Side-chain replacements in a nanobody against a DUF3850 domain-containing protein

Target, a DUF3850 domain-containing protein from an unclassified Pseudoalteromonas: MTTHRLKIAPEYFGLVSVGMKTAEVRLNDRNYREHDYLYLCEFKNNEYTGRTVLVQVTHVLSSDEFPSGLKDGYCVLSFDIACVHFKFRG

Starting nanobody, numbered sequentially along the chain: QVQLVESGGGLVQSGDSLRLSCTASGRSISRFELGWYRQAPGKRRELVADITSQGGADYADSVKGRFTISRDNTKDTVYLQMNSLKPEDTAVYYCNAFDGDYIRDYWGKGTQVTVSS

Co-folded model of the target and the binder:
Amino acid sequence: MTTHRLKIAPEYFGLVSVGMKTAEVRLNDRNYREHDYLYLCEFKNNEYTGRTVLVQVTHVLSSDEFPSGLKDGYCVLSFDIACVHFKFRG
Amino acid sequence: QVQLVESGGGLVQSGDSLRLSCTASGRSISRFELGWYRQAPGKRRELVADITSQGGADYADSVKGRFTISRDNTKDTVYLQMNSLKPEDTAVYYCNAFDGDYIRDYWGKGTQVTVSS
Repeated sequence: MTTHRLKIAPEYFGLVSVGMKTAEVRLNDRNYREHDYLYLCEFKNNEYTGRTVLVQVTHVLSSDEFPSGLKDGYCVLSFDIACVHFKFRG
Repeated sequence: QVQLVESGGGLVQSGDSLRLSCTASGRSISRFELGWYRQAPGKRRELVADITSQGGADYADSVKGRFTISRDNTKDTVYLQMNSLKPEDTAVYYCNAFDGDYIRDYWGKGTQVTVSS
């Protein structure tokens, strides 16, 4: 169980932080596992804004399980909010 | 505790190449996400490239195709190969290591890269 730092665009950051967006489609270049955390860091114009939200992975749907719907190597990460935390310059 | 030391910076001409190295001590970096950041005078620190513990790399648009990040876990070292350097690449370059077990960043002190036209 570990924490993966991920960049997220401001519009999606907002939706995740209020619990409206509960999944991300990502290239699985980090070997995501259930119970891992995603440290979603808002990222704009090549900079972190300082806003973050911590979510916990509840399920991973790999491209092997659904090849007709997912490009090879991608996965769908389902998650719940673990902690909403606003840090500046971090 | 993790300590990061950058090396390989210097003064070069436009079109030249440089290779930056950053060596960690204190703990193995094999589980860390690693990155290179840069800061030009009067500007905010920006991401240049990062690399996951599994080797997945990502790049700022301004350096994509010219810079390559890589890691050698046996030497606890991350590299930035910088090709086709431009005056806009002039900055202090900082190494970053992110420890997902403790949600903690470690930063080097930086190495200056200056690209003259």

All structures and binding outcomes here are computed predictions, with no measurements behind them.

1. I103R + D105E, both in CDR3, is predicted to be advantageous and becomes the parent. Ile103 lay against target Thr3 and Tyr39, whereas arginine hydrogen-bonds to Thr3 and rests against both it and target Leu54. Glu105 keeps the salt bridge that aspartate made with target Arg5. The binder's Phe98 and Asp101 also gain contacts with target Thr3 and Thr2, respectively. Longer polar side chains may fit this strand region better, though neither replacement can be credited alone.

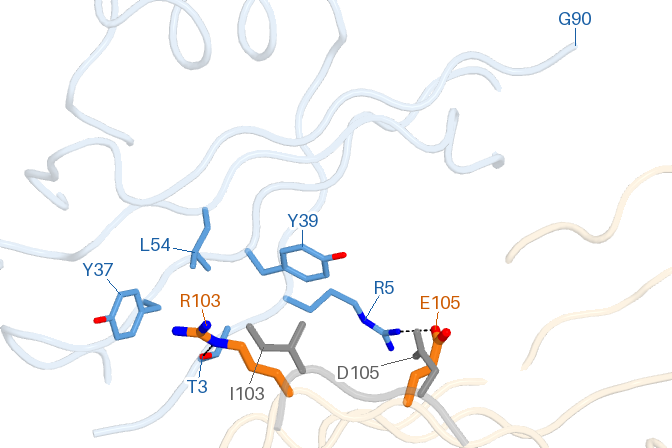
I103R + D105E near target Thr3, Arg5, Tyr39 and Leu54, with old side chains gray, new ones orange and target residues blue. In every panel, a dashed line is a polar contact in that particular model; only those that persist from model to model count as bonds in the text.

2. With E33Y + T52N, the modelled interaction gets weaker, and the parent stays. In CDR1, Glu33 formed a salt bridge with target Arg30 and hydrogen-bonded to the Arg5 backbone. Tyrosine gives up both, although it touches those residues and bonds to target His4. In CDR2, Asn52 still hydrogen-bonds to target Asp29 but lacks threonine's packing there. The new contacts apparently fail to repay the losses.

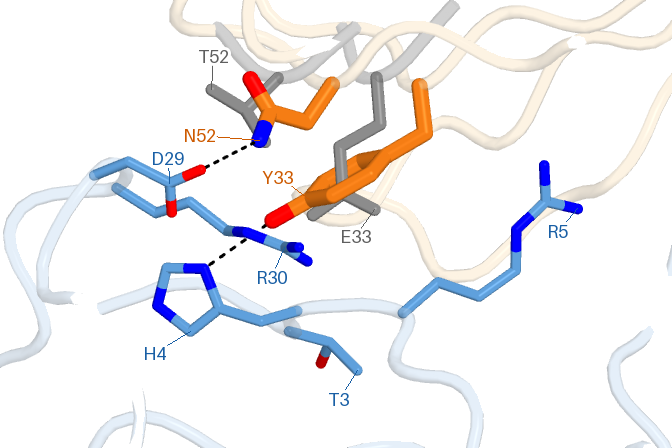
E33Y + T52N beside target His4, Arg5, Asp29 and Arg30.

3. Q54K + E105F is predicted to be severely damaging and is dropped. In the parent, CDR2 Gln54 lies along the target loop of Asp29, Arg30 and Asn31, and Glu105 pairs with target Arg5. The mutant has no reliable modelled placement. Phenylalanine cannot form a salt bridge, and lysine brings positive charge near Arg30, so either could be responsible.

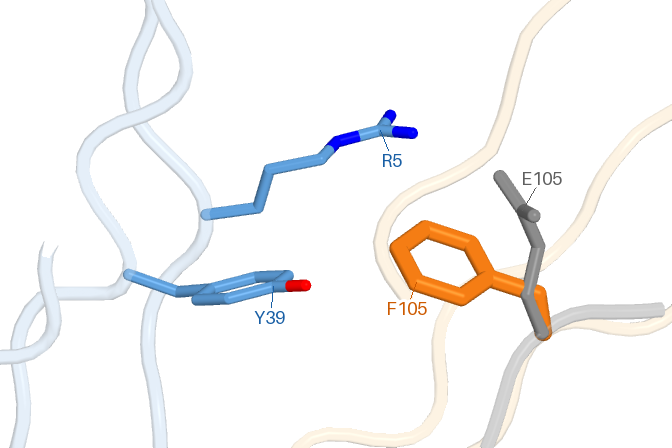
E105F with target Arg5 and Tyr39.

4. For D58R + G100K, the modelled interaction becomes far weaker, and the parent is kept. CDR2 Asp58 normally pairs with target Lys7, while CDR3 Gly100 makes backbone hydrogen bonds with target Thr2 and Thr3. No trustworthy complex emerges. Arginine would plausibly repel Lys7, and lysine may crowd a spot where the two backbones meet.

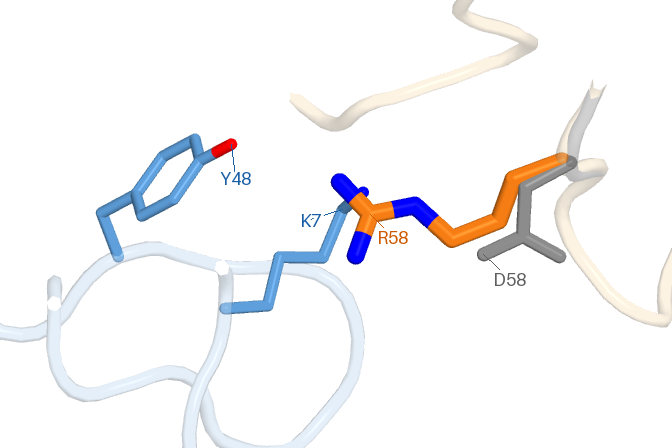
D58R laid onto the earlier design's pose, near target Lys7 and Tyr48.

5. F98V + G100K is also set aside, predicted to be heavily damaging. CDR3 Phe98 sits against target Thr3, Arg5 and Tyr39, a surface that valine is probably too short to cover. Lysine again takes the place of the backbone-bonding glycine. With the mutant's position on the target uncertain, these explanations remain inferences.

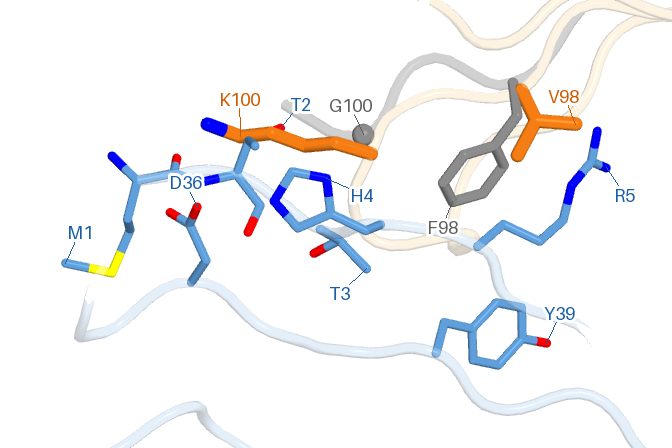
F98V + G100K laid onto the earlier design's pose, near target Thr2, Thr3, Arg5 and Tyr39.

6. G100N alone makes the modelled interaction much weaker and is discarded. The parent's backbone bonds to target Thr2 and Thr3 give way to an uncertain binding arrangement. Glycine takes little room and permits backbone angles that other residues find costly, and either property may matter here.

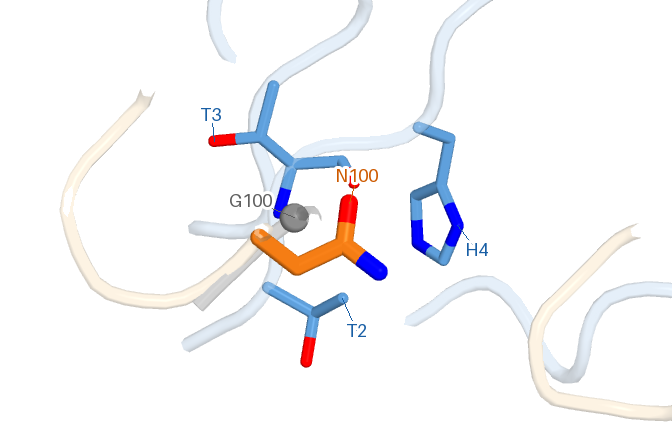
G100N next to target Thr2, Thr3 and His4.

7. F98W strengthens the modelled interaction and is carried forward. Tryptophan preserves phenylalanine's contacts with target Thr3, Arg5 and Tyr39 and adds a hydrogen bond to the Thr3 backbone. Its broad ring carries an NH donor, which probably suits a site with both a packing surface and an accessible strand backbone. The gain comes even though the binder's Glu33 loses its bond to the Arg5 backbone.

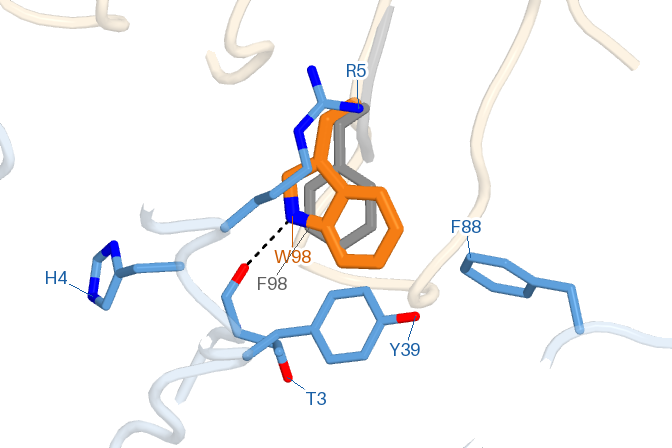
F98W among target Thr3, Arg5 and Tyr39.

8. Q54L is predicted to be advantageous, giving a new parent. Glutamine in this parent touches target Asp29 and Arg30, and leucine reaches Asn31 as well. Although the loop is polar, the carbon portions of its side chains offer a surface that a nonpolar residue can plausibly cover.

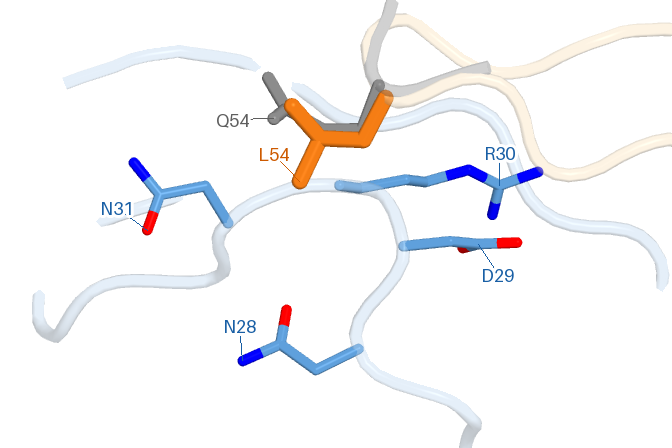
Q54L against target Asp29, Arg30 and Asn31.

9. The modelled interaction gets far weaker with T52V + G100S, so the parent stands. Val52 stays against target Asp29 and Arg30 but has no hydroxyl for the bond to the Asp29 backbone. Ser100 keeps the backbone pairing with target Thr3, yet both it and the binder's Asp101 lose their bonds to target Thr2. A new bond from the binder's Arg31 to Thr2 apparently cannot compensate.

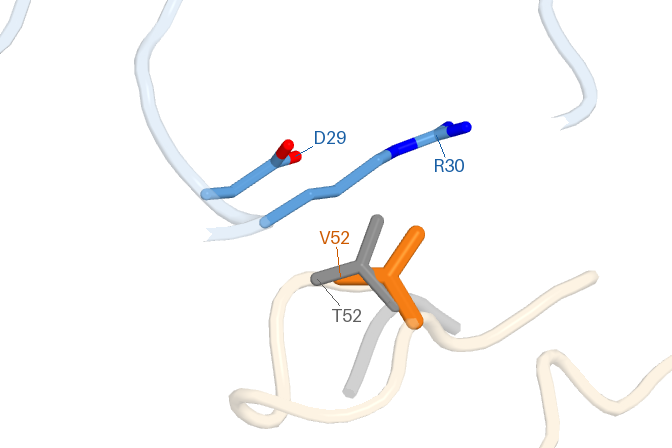
T52V beside target Asp29 and Arg30.

10. W98F, a reversion, is predicted to be damaging, and tryptophan is retained. Phenylalanine still meets target Thr3, Arg5 and Tyr39, and the binder's Glu33 gains contact with Arg5, but the bond to the Thr3 backbone disappears. Seeing the preference in both directions supports a role for tryptophan's donor, its larger ring, or both.

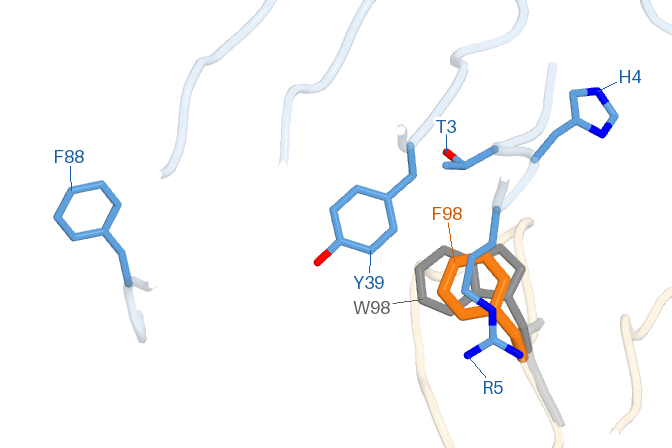
W98F with target Thr3, Arg5 and Tyr39.

11. E105N weakens the modelled interaction and is not adopted. Asparagine can still hydrogen-bond to target Arg5, but it is shorter and neutral, and glutamate's salt bridge is gone. This arginine seems to prefer an oppositely charged partner to one that is merely polar.

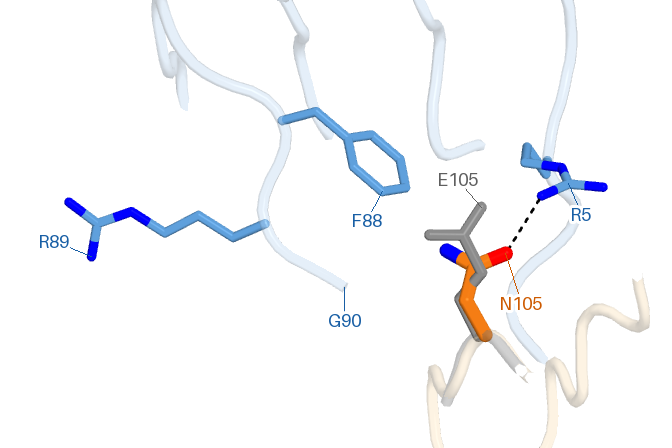
E105N facing target Arg5, with Phe88, Arg89 and Gly90 also drawn.

12. N96G + R103N, both in CDR3, is predicted to be strongly damaging, leaving the parent unchanged. Glycine removes Asn96's hydrogen bond to target Arg5 and finds no lasting contact. Asn103 only grazes target Thr3 and Tyr39, where arginine bonded to Thr3. Other contacts fade too: binder Trp98 with target Thr3, Gly100 with Thr2, and framework Tyr37 with Tyr48. Shortening both side chains appears to loosen the wider interface.

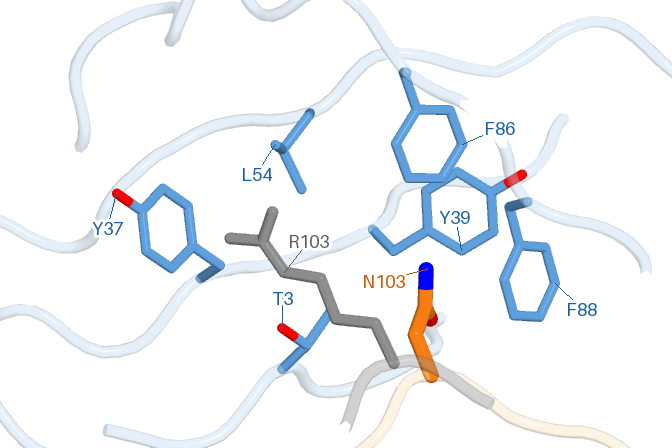
R103N near target Thr3, Tyr39 and Leu54.

13. G56Y + W98N yields a much weaker modelled interaction and is dropped. In the parent, CDR2 Gly56 just brushes target Asp29, while Trp98 covers target Thr3, Arg5 and Tyr39. The mutant cannot be placed with confidence. Losing the aromatic ring at 98 is a plausible cause, but the tyrosine's effect cannot be separated from it.

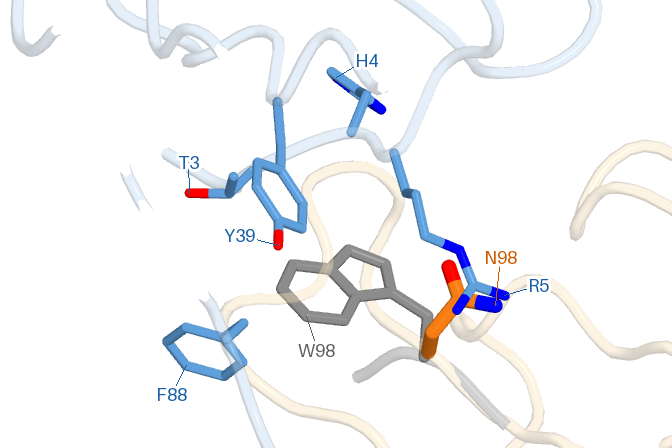
W98N laid onto the earlier design's pose, near target Thr3, Arg5 and Tyr39.

14. On its own, T52V is predicted to be damaging, and threonine stays. Valine has nearly the same shape and keeps the contacts with target Asp29 and Arg30, so the missing hydrogen bond to the Asp29 backbone is the likely cost. The decline is smaller than in mutant 9, suggesting that G100S added harm there.

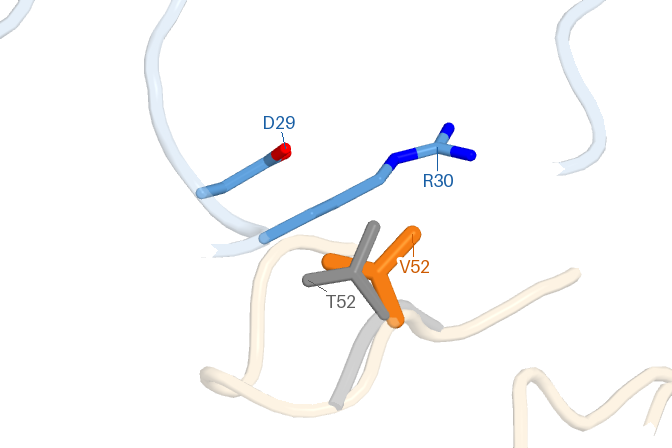
T52V at target Asp29 and Arg30.

15. With L54S the modelled interaction gets weaker, so the parent keeps leucine. Serine gains a hydrogen bond to the backbone of target Asp29 but gives up leucine's packing across Asp29, Arg30 and Asn31. At this position, covering the loop seems to be worth more than bonding to it.

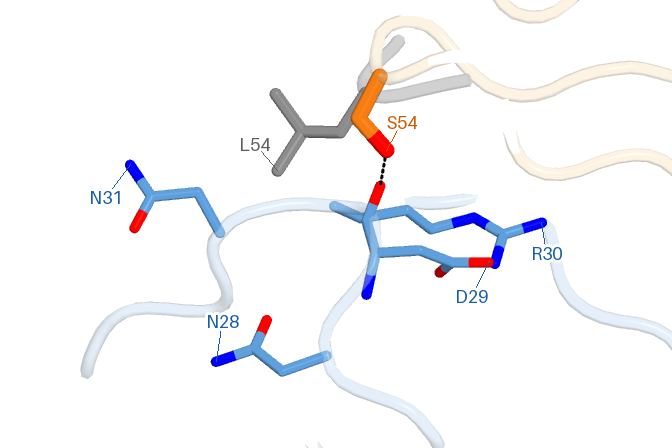
L54S by target Asp29, Arg30 and Asn31.

16. W98Y + G100Y is predicted to be severely damaging and goes no further. No dependable arrangement replaces the parent's, in which both residues bond to the backbone of target Thr3. Tyrosine at 98 remains aromatic but lacks the ring NH. A bulky ring at 100 is a likely problem, given that even asparagine fared badly there.

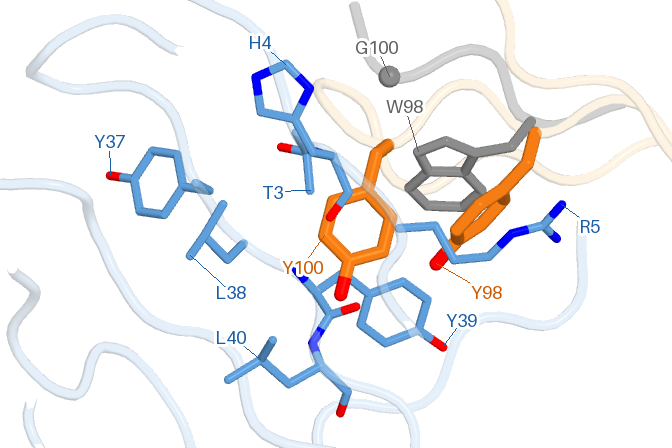
W98Y + G100Y laid onto the earlier design's pose, near target Thr3, Arg5 and Tyr39.

17. E33V gives a weaker modelled interaction and is left behind. In this parent, glutamate lies against target Arg30, forms a salt bridge with it and bonds to the Arg5 backbone. The short, branched valine hardly reaches Arg30. Charge, hydrogen bonding and reach are lost together, so any of them could account for the result.

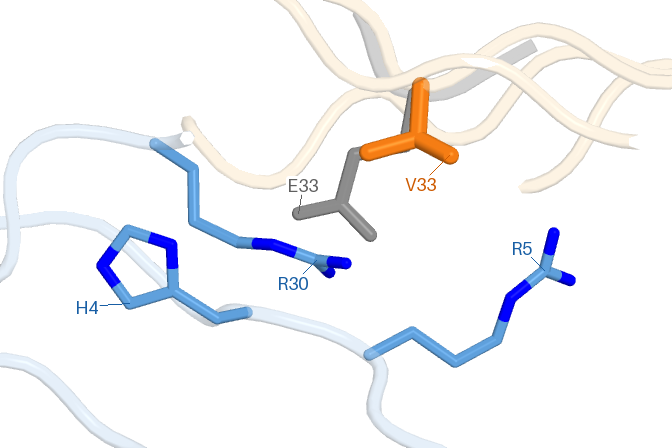
E33V near target Arg5 and Arg30.

18. G100N, now in the parent carrying Trp98 and Leu54, is again predicted to be highly damaging and is not kept. This time the contacts can be read: asparagine retains the backbone pairing with target Thr3 and touches Thr2, but both it and the binder's Asp101 lose their bonds to Thr2. Binder Arg31 bonds to Thr2 instead, and Trp98 loses its packing against Thr3. The resemblance to mutant 9 suggests that a side chain here shifts CDR3 out of its favored fit.

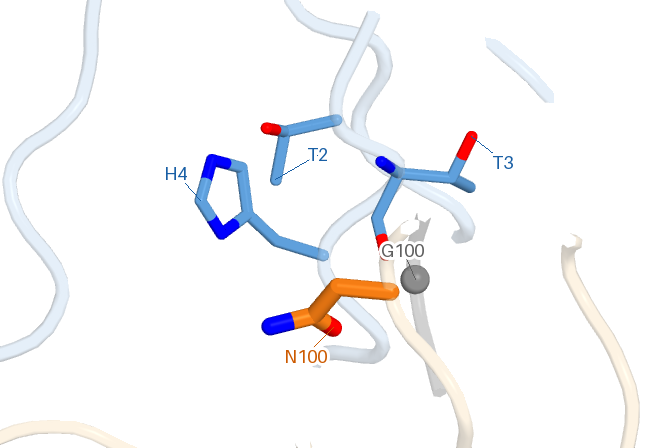
G100N alongside target Thr2, Thr3 and His4.

19. E33M + G56Y makes the modelled interaction stronger and is carried forward. Methionine gives up glutamate's salt bridge and backbone bond but, unlike valine, stays well in contact with target Arg30. Tyr56 lies against target Leu27 and Asp29, where glycine scarcely made contact. The added aromatic surface may outweigh the lost polar bonds, or methionine may itself suit the site. Neither replacement is tested alone, so the credit belongs to the pair.

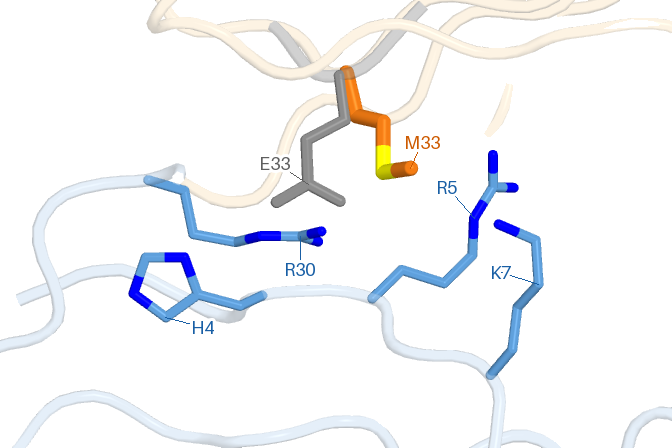
E33M with target His4, Arg5, Lys7 and Arg30.

Mutant 19 is the best design overall, carrying E33M + Q54L + G56Y + F98W + I103R + D105E. Its interface is modelled with confidence, and its predicted binding is far stronger than that of the starting nanobody.

Final sequence: QVQLVESGGGLVQSGDSLRLSCTASGRSISRFMLGWYRQAPGKRRELVADITSLGYADYADSVKGRFTISRDNTKDTVYLQMNSLKPEDTAVYYCNAWDGDYRREYWGKGTQVTVSS

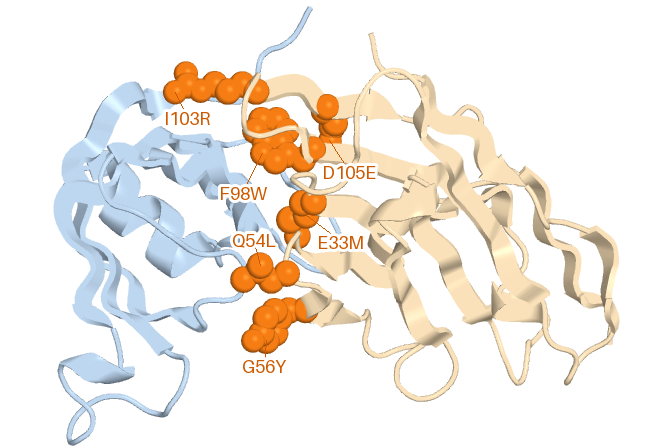
The final complex, with the target pale blue, the binder pale orange and side chains that differ from the start shown as orange spheres.

The predictions favor a binder whose CDR3 fits closely against the target's N-terminal segment. That means glycine at 100 for backbone bonding to target Thr2 and Thr3, and tryptophan at 98 to cover Thr3, Arg5 and Tyr39 while bonding to the Thr3 backbone. An acid at 105 is preferred opposite target Arg5. Asn96 and Arg103 add hydrogen bonds to Arg5 and Thr3, though their evidence comes only from paired replacements.

Around target Leu27 and the Asp29–Asn31 loop, the predictions favor nonpolar coverage from binder Leu54 and from Met33 and Tyr56 together, with the Thr52 hydroxyl bonding to the target backbone. The final design also retains Asp50 and Asp58 against target Lys7, and the framework contacts of Tyr37, Arg44 and Leu47 with target Tyr48, Glu47 and Phe43, none of them tested singly.

The predictions argue most strongly against adding a side chain at binder position 100. They also disfavor a smaller residue at 98, a neutral one at 105, loss of the hydroxyl at 52, and side chains at 33 or 54 too short to lie against target Arg30.